Substitutions in a minibinder against a PIN domain nuclease

The target is a PIN domain nuclease from Eggerthellaceae.

Target sequence: MRLLLDTNVLLDLLACREEFYREVCAIKAMGLYGDADLWVSAKSFTDVFYLMRRHGEFDSAAIQDVILENLAYLNVCGIGKEDIENSARAKWPDFEDCLVALCAEKVKADVLITRDRKGFELSRVTPCSPSDFVDHLEKEYGIVYDEVDW

Starting binder sequence: MSKEEIRELIKKYEKKTEKAVKKLMKEIEENIEKGNISVAIRLLELIKEVIRFFYKKVKRLLQ

Co-folded model of the target and the binder:
């Protein structure tokens, strides 16, 4: 199963946001375990770097170490001229979201993981929230991180 | 679920856990060689997460 994660889900992974990461941690665990192939657009890494610099005034080197760590389980979809042309021709109101959706098509993802289903309603790859995705698989993967006291 | 089915699933998860840990250890060794000790330390946290996931999987099968 191939999942493409949108920019905000990547931000959740790299910034380790405790409040919203239960379902994102479940997806991360699937990738680490090899039960799912996790894909991210190359452009999403630049967006997340920018946001982490601005938001938390994080040290640049520290953010880059976090990126390197997460590349251990994340596959990266490259972006070339044709991807830009196809996105621009599609004329979505949000060009960046269109590019992410086309990356999902390019890697033949089964699902695009995003909290903004409405922003991706034109996507040919079915958008699905982290929580909705995990709820369908909870029985099979047994993911309950609130039980993880070591 | 039968005892044999439970044993088969535990063996499957153990093998997947071993593969994931081996892959992460390879990443750790490469980062140590390149002098990226901070990244190598971060990769240990990923190994911990893999083991936590294995624990949850097996615990749920035994309940």
């Amino acid at each position: 199963m191939r999942l493409l994660l949108d920019t905000n889900v990547l931000l959740d992974l790299l910034a380790c946001r405790e409040e919203f990461y239960r379902e994102v941690c479940a997806i991360k665990a699937m990738g680490l375990y090899g039960d799912a192939d996790l894909w991210v657009s190359a452009k999403s890494f630049t967006d997340v770097f920018y946001l982490m610099r601005r938001h938390g005034e994080f040290d640049s080197a520290a953010i880059q170490d976090v990126i390197l760590e997460n590349l251990a389980y994340l596959n990266v979809c490259g972006i070339g001229k044709e991807d830009i042309e196809n996105s621009a021709r599609a004329k979505w109101p949000d060009f960046e979201d269109c590019l992410v959706a086309l990356c999902a098509e390019k890697v033949k993802a089964d699902v695009l993981i995003t909290r903004d289903r409405k922003g991706f309603e034109l996507s040919r790859v079915t958008p699905c929230s982290p929580s909705d995705f995990v709820d369908h698989l909870e029985k099979e993967y047994g993911i309950v991180y609130d039980e993880v006291d070591w | 679920m039968s005892k044999e089915e439970i044993r088969e699933l535990i063996k499957k998860y153990e093998k997947k856990t071993e593969k994931a840990v081996k892959k992460l250890m390879k990443e750790i060794e490469e980062n140590i060689e390149k002098g990226n000790i901070s990244v190598a330390i971060r990769l240990l946290e990923l190994i911990k997460e893999v083991i936590r996931f294995f624990y949850k999987k097996v615990k749920r099968l035994l309940q």

All structures and binding outcomes here are computed predictions, not measurements.

The binder with R7K and K57Q is predicted to roughly match its parent, the starting design. Position 7, in helix 1, makes no lasting target contact with either side chain. In helix 2, Lys57 only grazes target Tyr141, whereas Gln57 hydrogen bonds to the backbone of target Val144. Binder Tyr13 loses its backbone hydrogen bond to target Tyr33, perhaps offsetting that gain. The parent is kept.

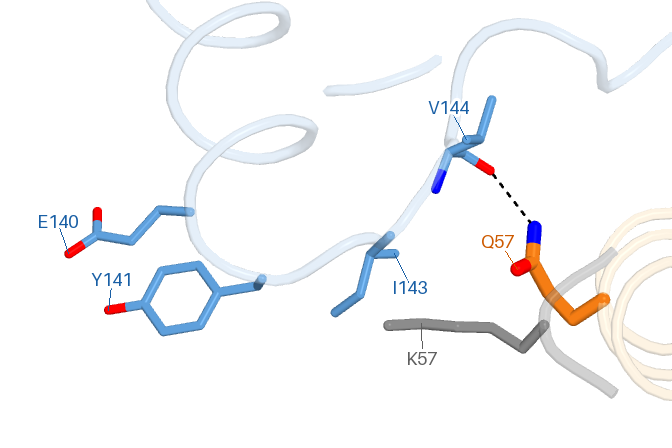
K57Q near target Tyr141 and Val144, with the old side chain in gray, the new one in orange and target residues in blue. Each close-up shows one of several predicted models, with close polar atoms joined by dashes; the text goes by what most predictions agree on, which may be fewer bonds.

E27R with K59Y leaves the modelled hold on the target about as it was. Glu27, in helix 1, brushes target Ala72; Arg27 packs against it and hydrogen bonds to the backbone of target Leu71. Binder position 59 stays off the interface. The added contacts bring no evident benefit, and neither substitution is retained.

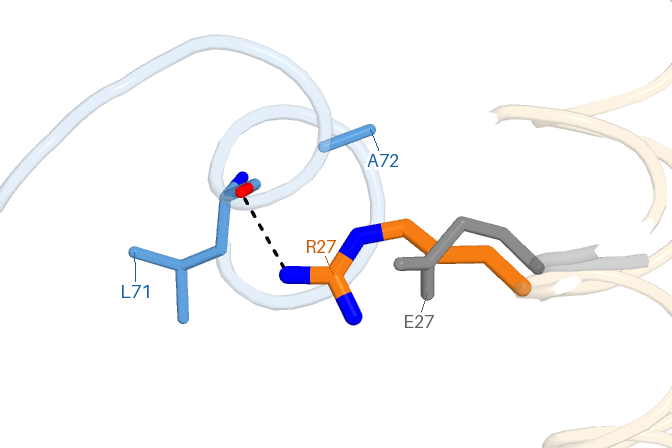
E27R beside target Leu71 and Ala72.

The L46I/K57R variant is set against the parent, and its predicted binding is inferior. Leu46, in helix 2, rests against target Leu32, Glu69 and Tyr73, and a β-branched isoleucine may fit there less well. The variant cannot be placed reliably on the target, however, so its contacts are unknown and Arg57 may also contribute.

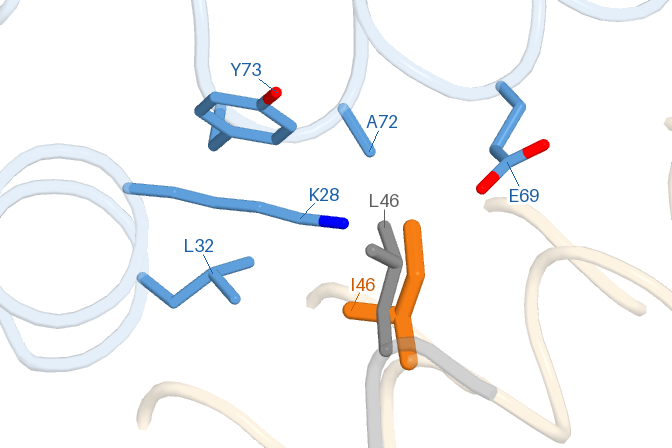
L46I among target Leu32, Glu69 and Tyr73.

The binder with L43R and E49W is predicted to underperform the parent by a wide margin. In the parent, Leu43 packs against target Glu69 and Glu49 forms a salt bridge with target Lys28. No dependable binding geometry emerges for the variant. Two bulkier side chains on the contact face of helix 2 may prevent it from seating.

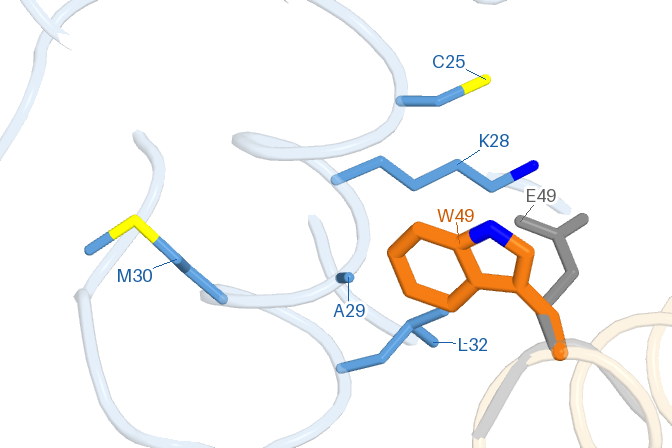
E49W near target Cys25, Lys28 and Ala29, with the variant superimposed on the parent's pose.

E27L with K57M leaves the computed hold on the target tighter than the parent's. Leu27 packs against target Ala72, a nonpolar pairing that Glu27 could not offer, while Met57 has no stable contact. Elsewhere, binder Tyr13 exchanges its backbone hydrogen bond to target Tyr33 for a hydrogen bond to target Asp35, and the backbone of binder Val50 now bonds to that tyrosine. Arg27 also reached target Ala72, without benefit, so these wider adjustments may matter. Both substitutions are carried forward.

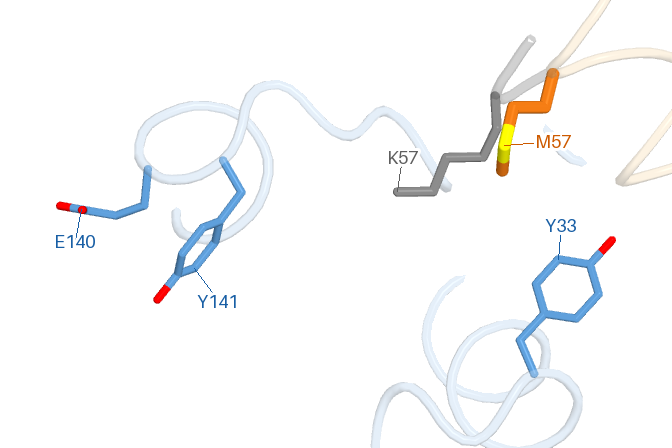
K57M with target Tyr33, Glu140 and Tyr141.

Compared with this new parent, the K16R/A20K variant shows inferior predicted binding. In helix 1, Lys16 lies against target Tyr33 and forms a salt bridge with target Asp35; Arg16 keeps only the packing. Lys20 reaches target Leu32 and Tyr33, where Ala20 made little contact. The recently gained hydrogen bonds of binder Tyr13 and Val50 disappear, suggesting that the added packing does not repay a disturbed polar network.

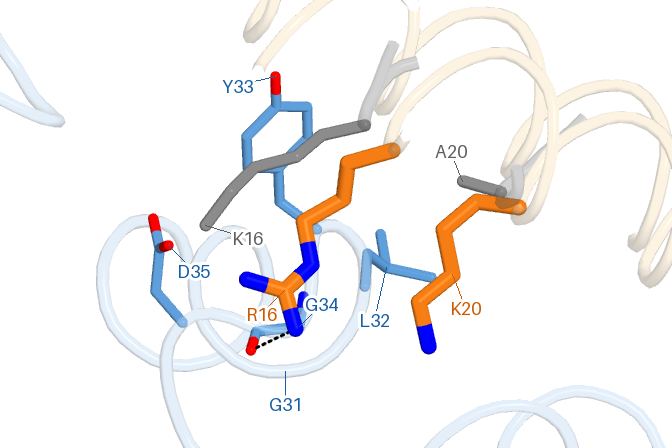
K16R and A20K facing target Leu32, Tyr33 and Asp35.

The binder with K34Q and F53N is predicted to outbind the parent. Position 34 is off the interface before and after. Phe53, in helix 2, contacts target Ala29, Tyr33, Tyr145 and Val148, while the smaller Asn53 retains only Tyr33. Binder Tyr13 gains packing against target Asp35, and binder Arg52 against target Val148. Removing the ring may let neighboring residues settle, although the contacts do not clearly explain the improvement. This variant becomes the parent.

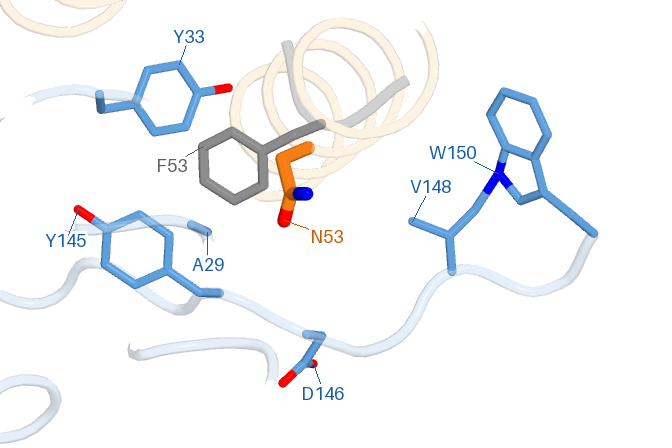
F53N among target Ala29, Tyr33, Tyr145 and Val148.

R42M with R60K leaves the predicted hold far looser than the parent's. Binder Arg42 packs against target Asp65 and Glu69 and forms a salt bridge with the latter. Met42 preserves the packing and adds target Val66, but cannot pair with a charge. Binder Lys60 keeps the salt bridge of Arg60 to target Asp146, yet neither packs against target Val144 nor bonds to its backbone. Either loss could account for the decline.

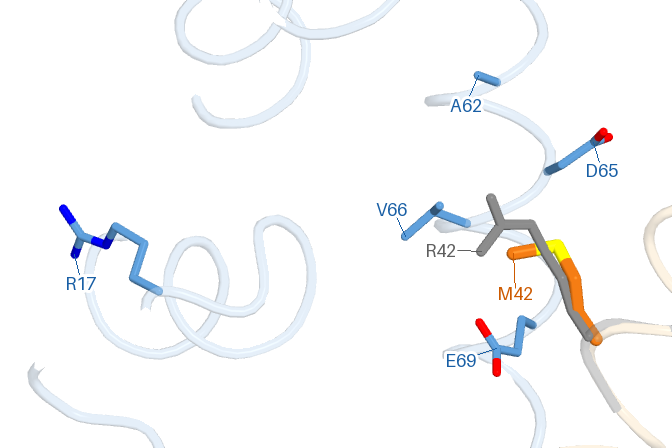
R42M opposite target Asp65, Val66 and Glu69.

The E45N/E49L variant is set against the parent, and its computed binding is superior. Binder Leu49 gives up the salt bridge of Glu49 to target Lys28 and instead packs against target Cys25, Lys28 and Ala29. Those two small residues and the lysine's aliphatic stem plausibly suit a nonpolar partner. Binder position 45, previously out of contact, now just grazes target Glu69. Leu49 seems the likelier contributor, though it is not tested alone, and both substitutions pass into the parent.

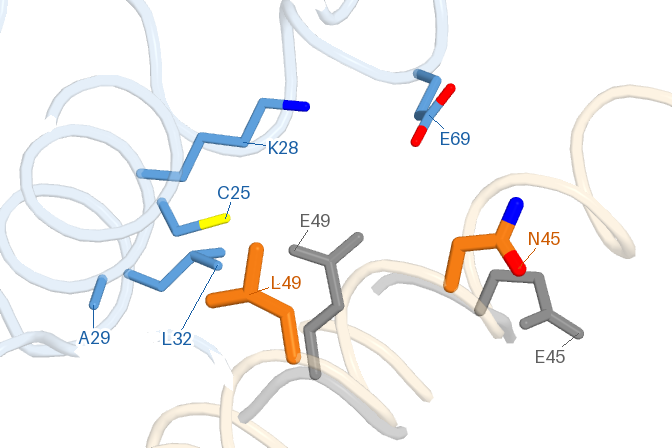
E49L and E45N with target Cys25, Lys28, Ala29 and Glu69.

The binder with K16R and L43M is expected to fall far short of the parent. Arg16 here retains the lysine's contacts with target Tyr33 and Asp35, but neighboring binder Tyr13 loses its own contacts with both. Binder Met43 only skims target Leu68, Glu69 and Ala72, whereas Leu43 packs against Glu69. Losses on both helices may therefore outweigh the contacts gained farther along helix 2.

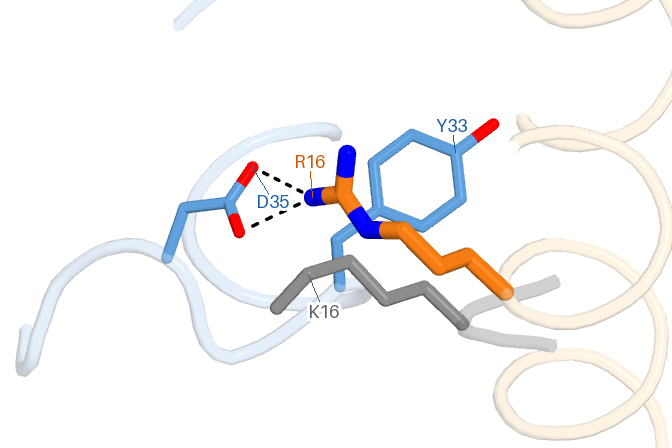
K16R beside target Tyr33 and Asp35.

K26N with I41E leaves the modelled hold essentially unchanged. Neither binder position engages the target steadily, before or after, which probably explains why even a new negative charge is tolerated. The parent stays as it is.

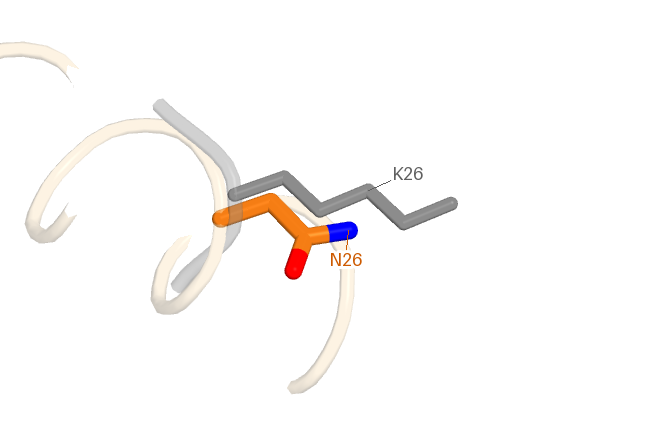
K26N, with no target residue near enough to be drawn.

Measured only by prediction against the parent, the K3P/L49K variant binds far less well. Position 3 remains away from the interface. Binder Lys49 abandons the leucine's patch on target Cys25, Lys28 and Ala29, and instead packs against target Trp150 and bonds to its backbone. Repulsion from target Lys28 may drive this move. Binder Leu24 also loses target Leu32, and binder Leu46 loses target Glu69. An effect of proline on helix 1 cannot be excluded.

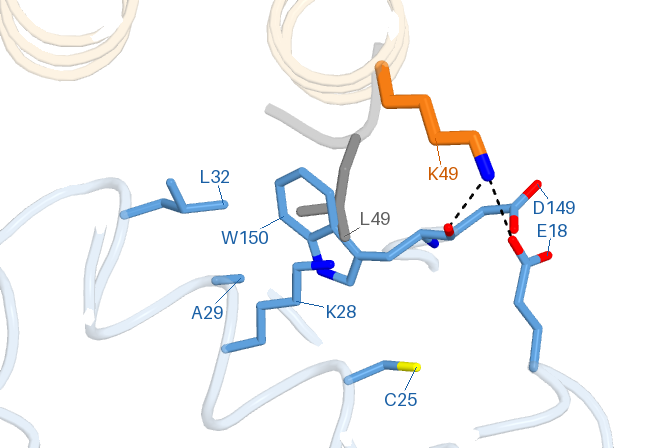
L49K with target Cys25, Lys28, Ala29 and Trp150.

The binder with R42E and L49M is predicted to underperform the parent severely. Met49 covers the same three target residues as Leu49. Binder Glu42, however, loses the arginine's packing against target Asp65 and Val66 and puts a negative charge beside target Glu69, in place of a salt bridge. The charge reversal is the more probable cause, consistent with the result for the variant containing Met42.

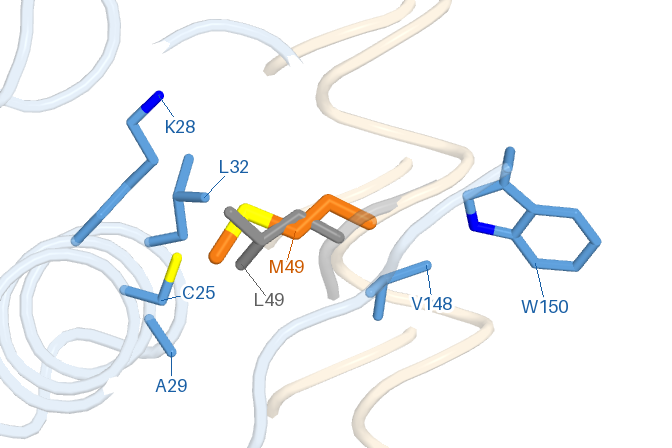
L49M against target Cys25, Lys28 and Ala29.

Y13W with S38H leaves the computed hold looser than the parent's. Binder Trp13 still packs against target Tyr33 and Ile143, but lacks the tyrosine hydroxyl and no longer engages target Asp35. In helix 2, Ser38 hydrogen bonds to target Asp65, which His38 scarcely contacts. Each substitution thus removes a hydrogen bond to an aspartate, and their effects cannot be separated.

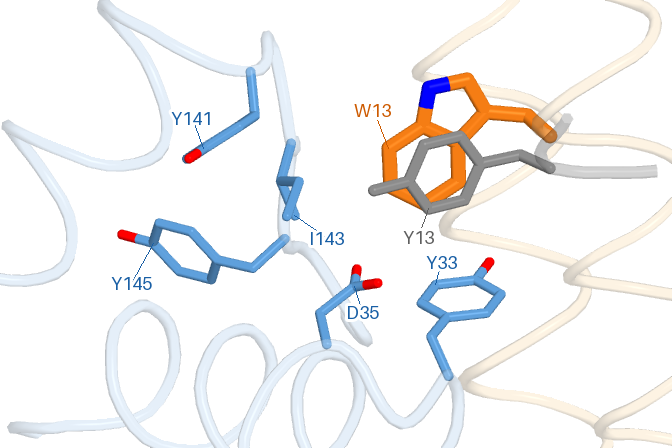
Y13W near target Tyr33, Asp35 and Ile143.

The K16R/R42L variant is compared with the parent, and its predicted binding is greatly inferior. Its placement is too uncertain to assign contacts. Binder Leu42 cannot reproduce the salt bridge from Arg42 to target Glu69, and replacing binder Lys16 may again unsettle the region around target Tyr33 and Asp35.

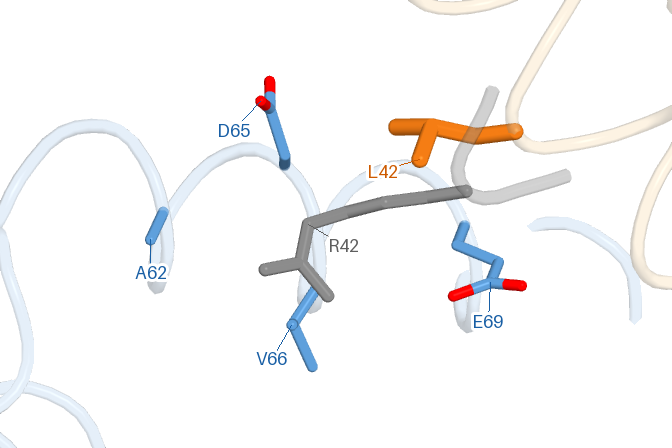
R42L opposite target Asp65, Val66 and Glu69.

The binder with L46R and N53G is predicted to trail the parent by a large margin. In the parent, Leu46 sits against target Leu32, Glu69 and Tyr73, while Asn53 by now hydrogen bonds to target Tyr33 and the backbone of target Asp146. No reliable complex is obtained for the variant. Arginine would bring charge into a partly nonpolar site, and glycine would remove a bonding side chain and could destabilize helix 2.

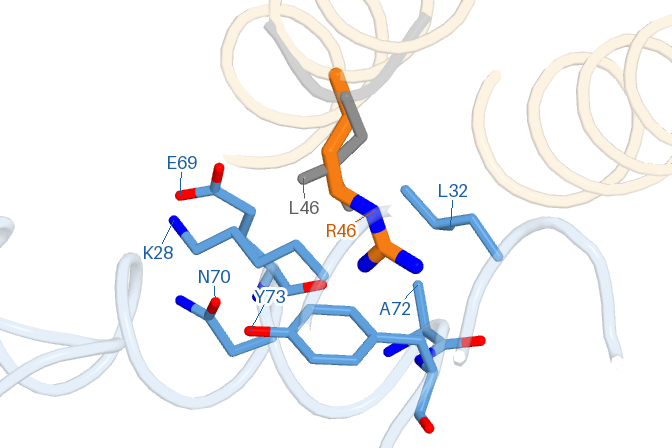
L46R among target Leu32, Glu69 and Tyr73, with the variant superimposed on the parent's pose.

K16R with K48R leaves the predicted hold much looser than the parent's. Binder Lys48 rests against target Trp150, whereas Arg48 has no persistent partner. Binder Arg16 preserves the packing against target Tyr33 and the salt bridge to target Asp35, but binder Tyr13 again loses both residues. The larger guanidinium group may displace the tyrosine, which would mean that a conservative substitution can keep its own contacts at a neighbor's expense.

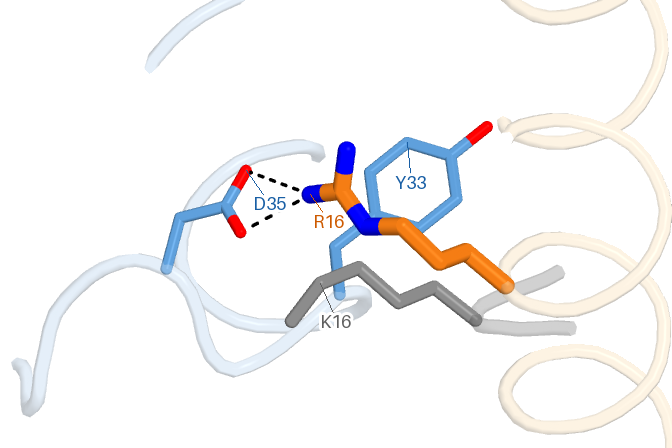
K16R next to target Tyr33 and Asp35.

The best design overall carries E27L, K34Q, E45N, E49L, F53N and K57M. It is predicted to bind far better than the starting design, and its interface is modelled with confidence.

Final binder sequence: MSKEEIRELIKKYEKKTEKAVKKLMKLIEENIEQGNISVAIRLLNLIKLVIRNFYKMVKRLLQ

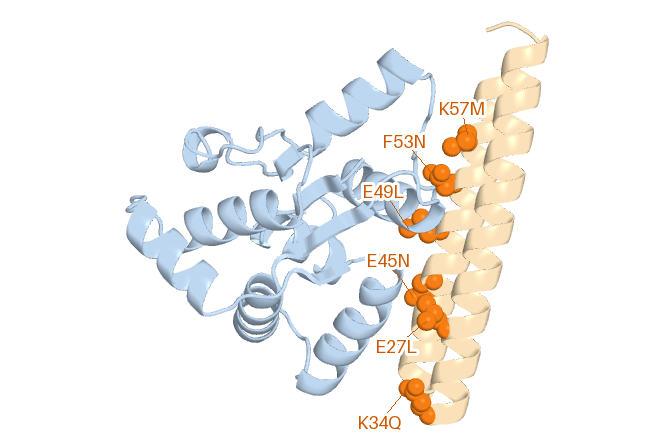
The final complex, with the target in pale blue, the binder in pale orange and side chains that differ from the start as orange spheres.

The predictions favor a binder with a nonpolar center flanked by partners for the target's acidic residues. In helix 2, they favor leucines at positions 43, 46 and 49, respectively against target Glu69, the Leu32/Tyr73 surface and the Cys25/Lys28/Ala29 patch. On one flank, binder Arg42 pairs with target Glu69 and binder Ser38 bonds to target Asp65. On the other, binder Tyr13 and Lys16 share target Tyr33 and Asp35. Binder Lys48, Arg52, Lys56 and Arg60 lay long, basic side chains along the target's acidic C-terminal loop, where binder Met57 ultimately meets target Ile143. A small polar Asn53 and a nonpolar Leu27 in the binder also accompany predicted gains.

The predictions disfavor removing or reversing the positive charge at binder position 42, putting basic residues in place of the three central leucines, and enlarging Tyr13 and Ser38 together. They also disfavor arginine at position 16: every variant containing it fares worse, and each that can be placed loses the bond from binder Tyr13 to target Asp35. Because all substitutions come in pairs, these single-position preferences remain inferences, firmest where several variants agree.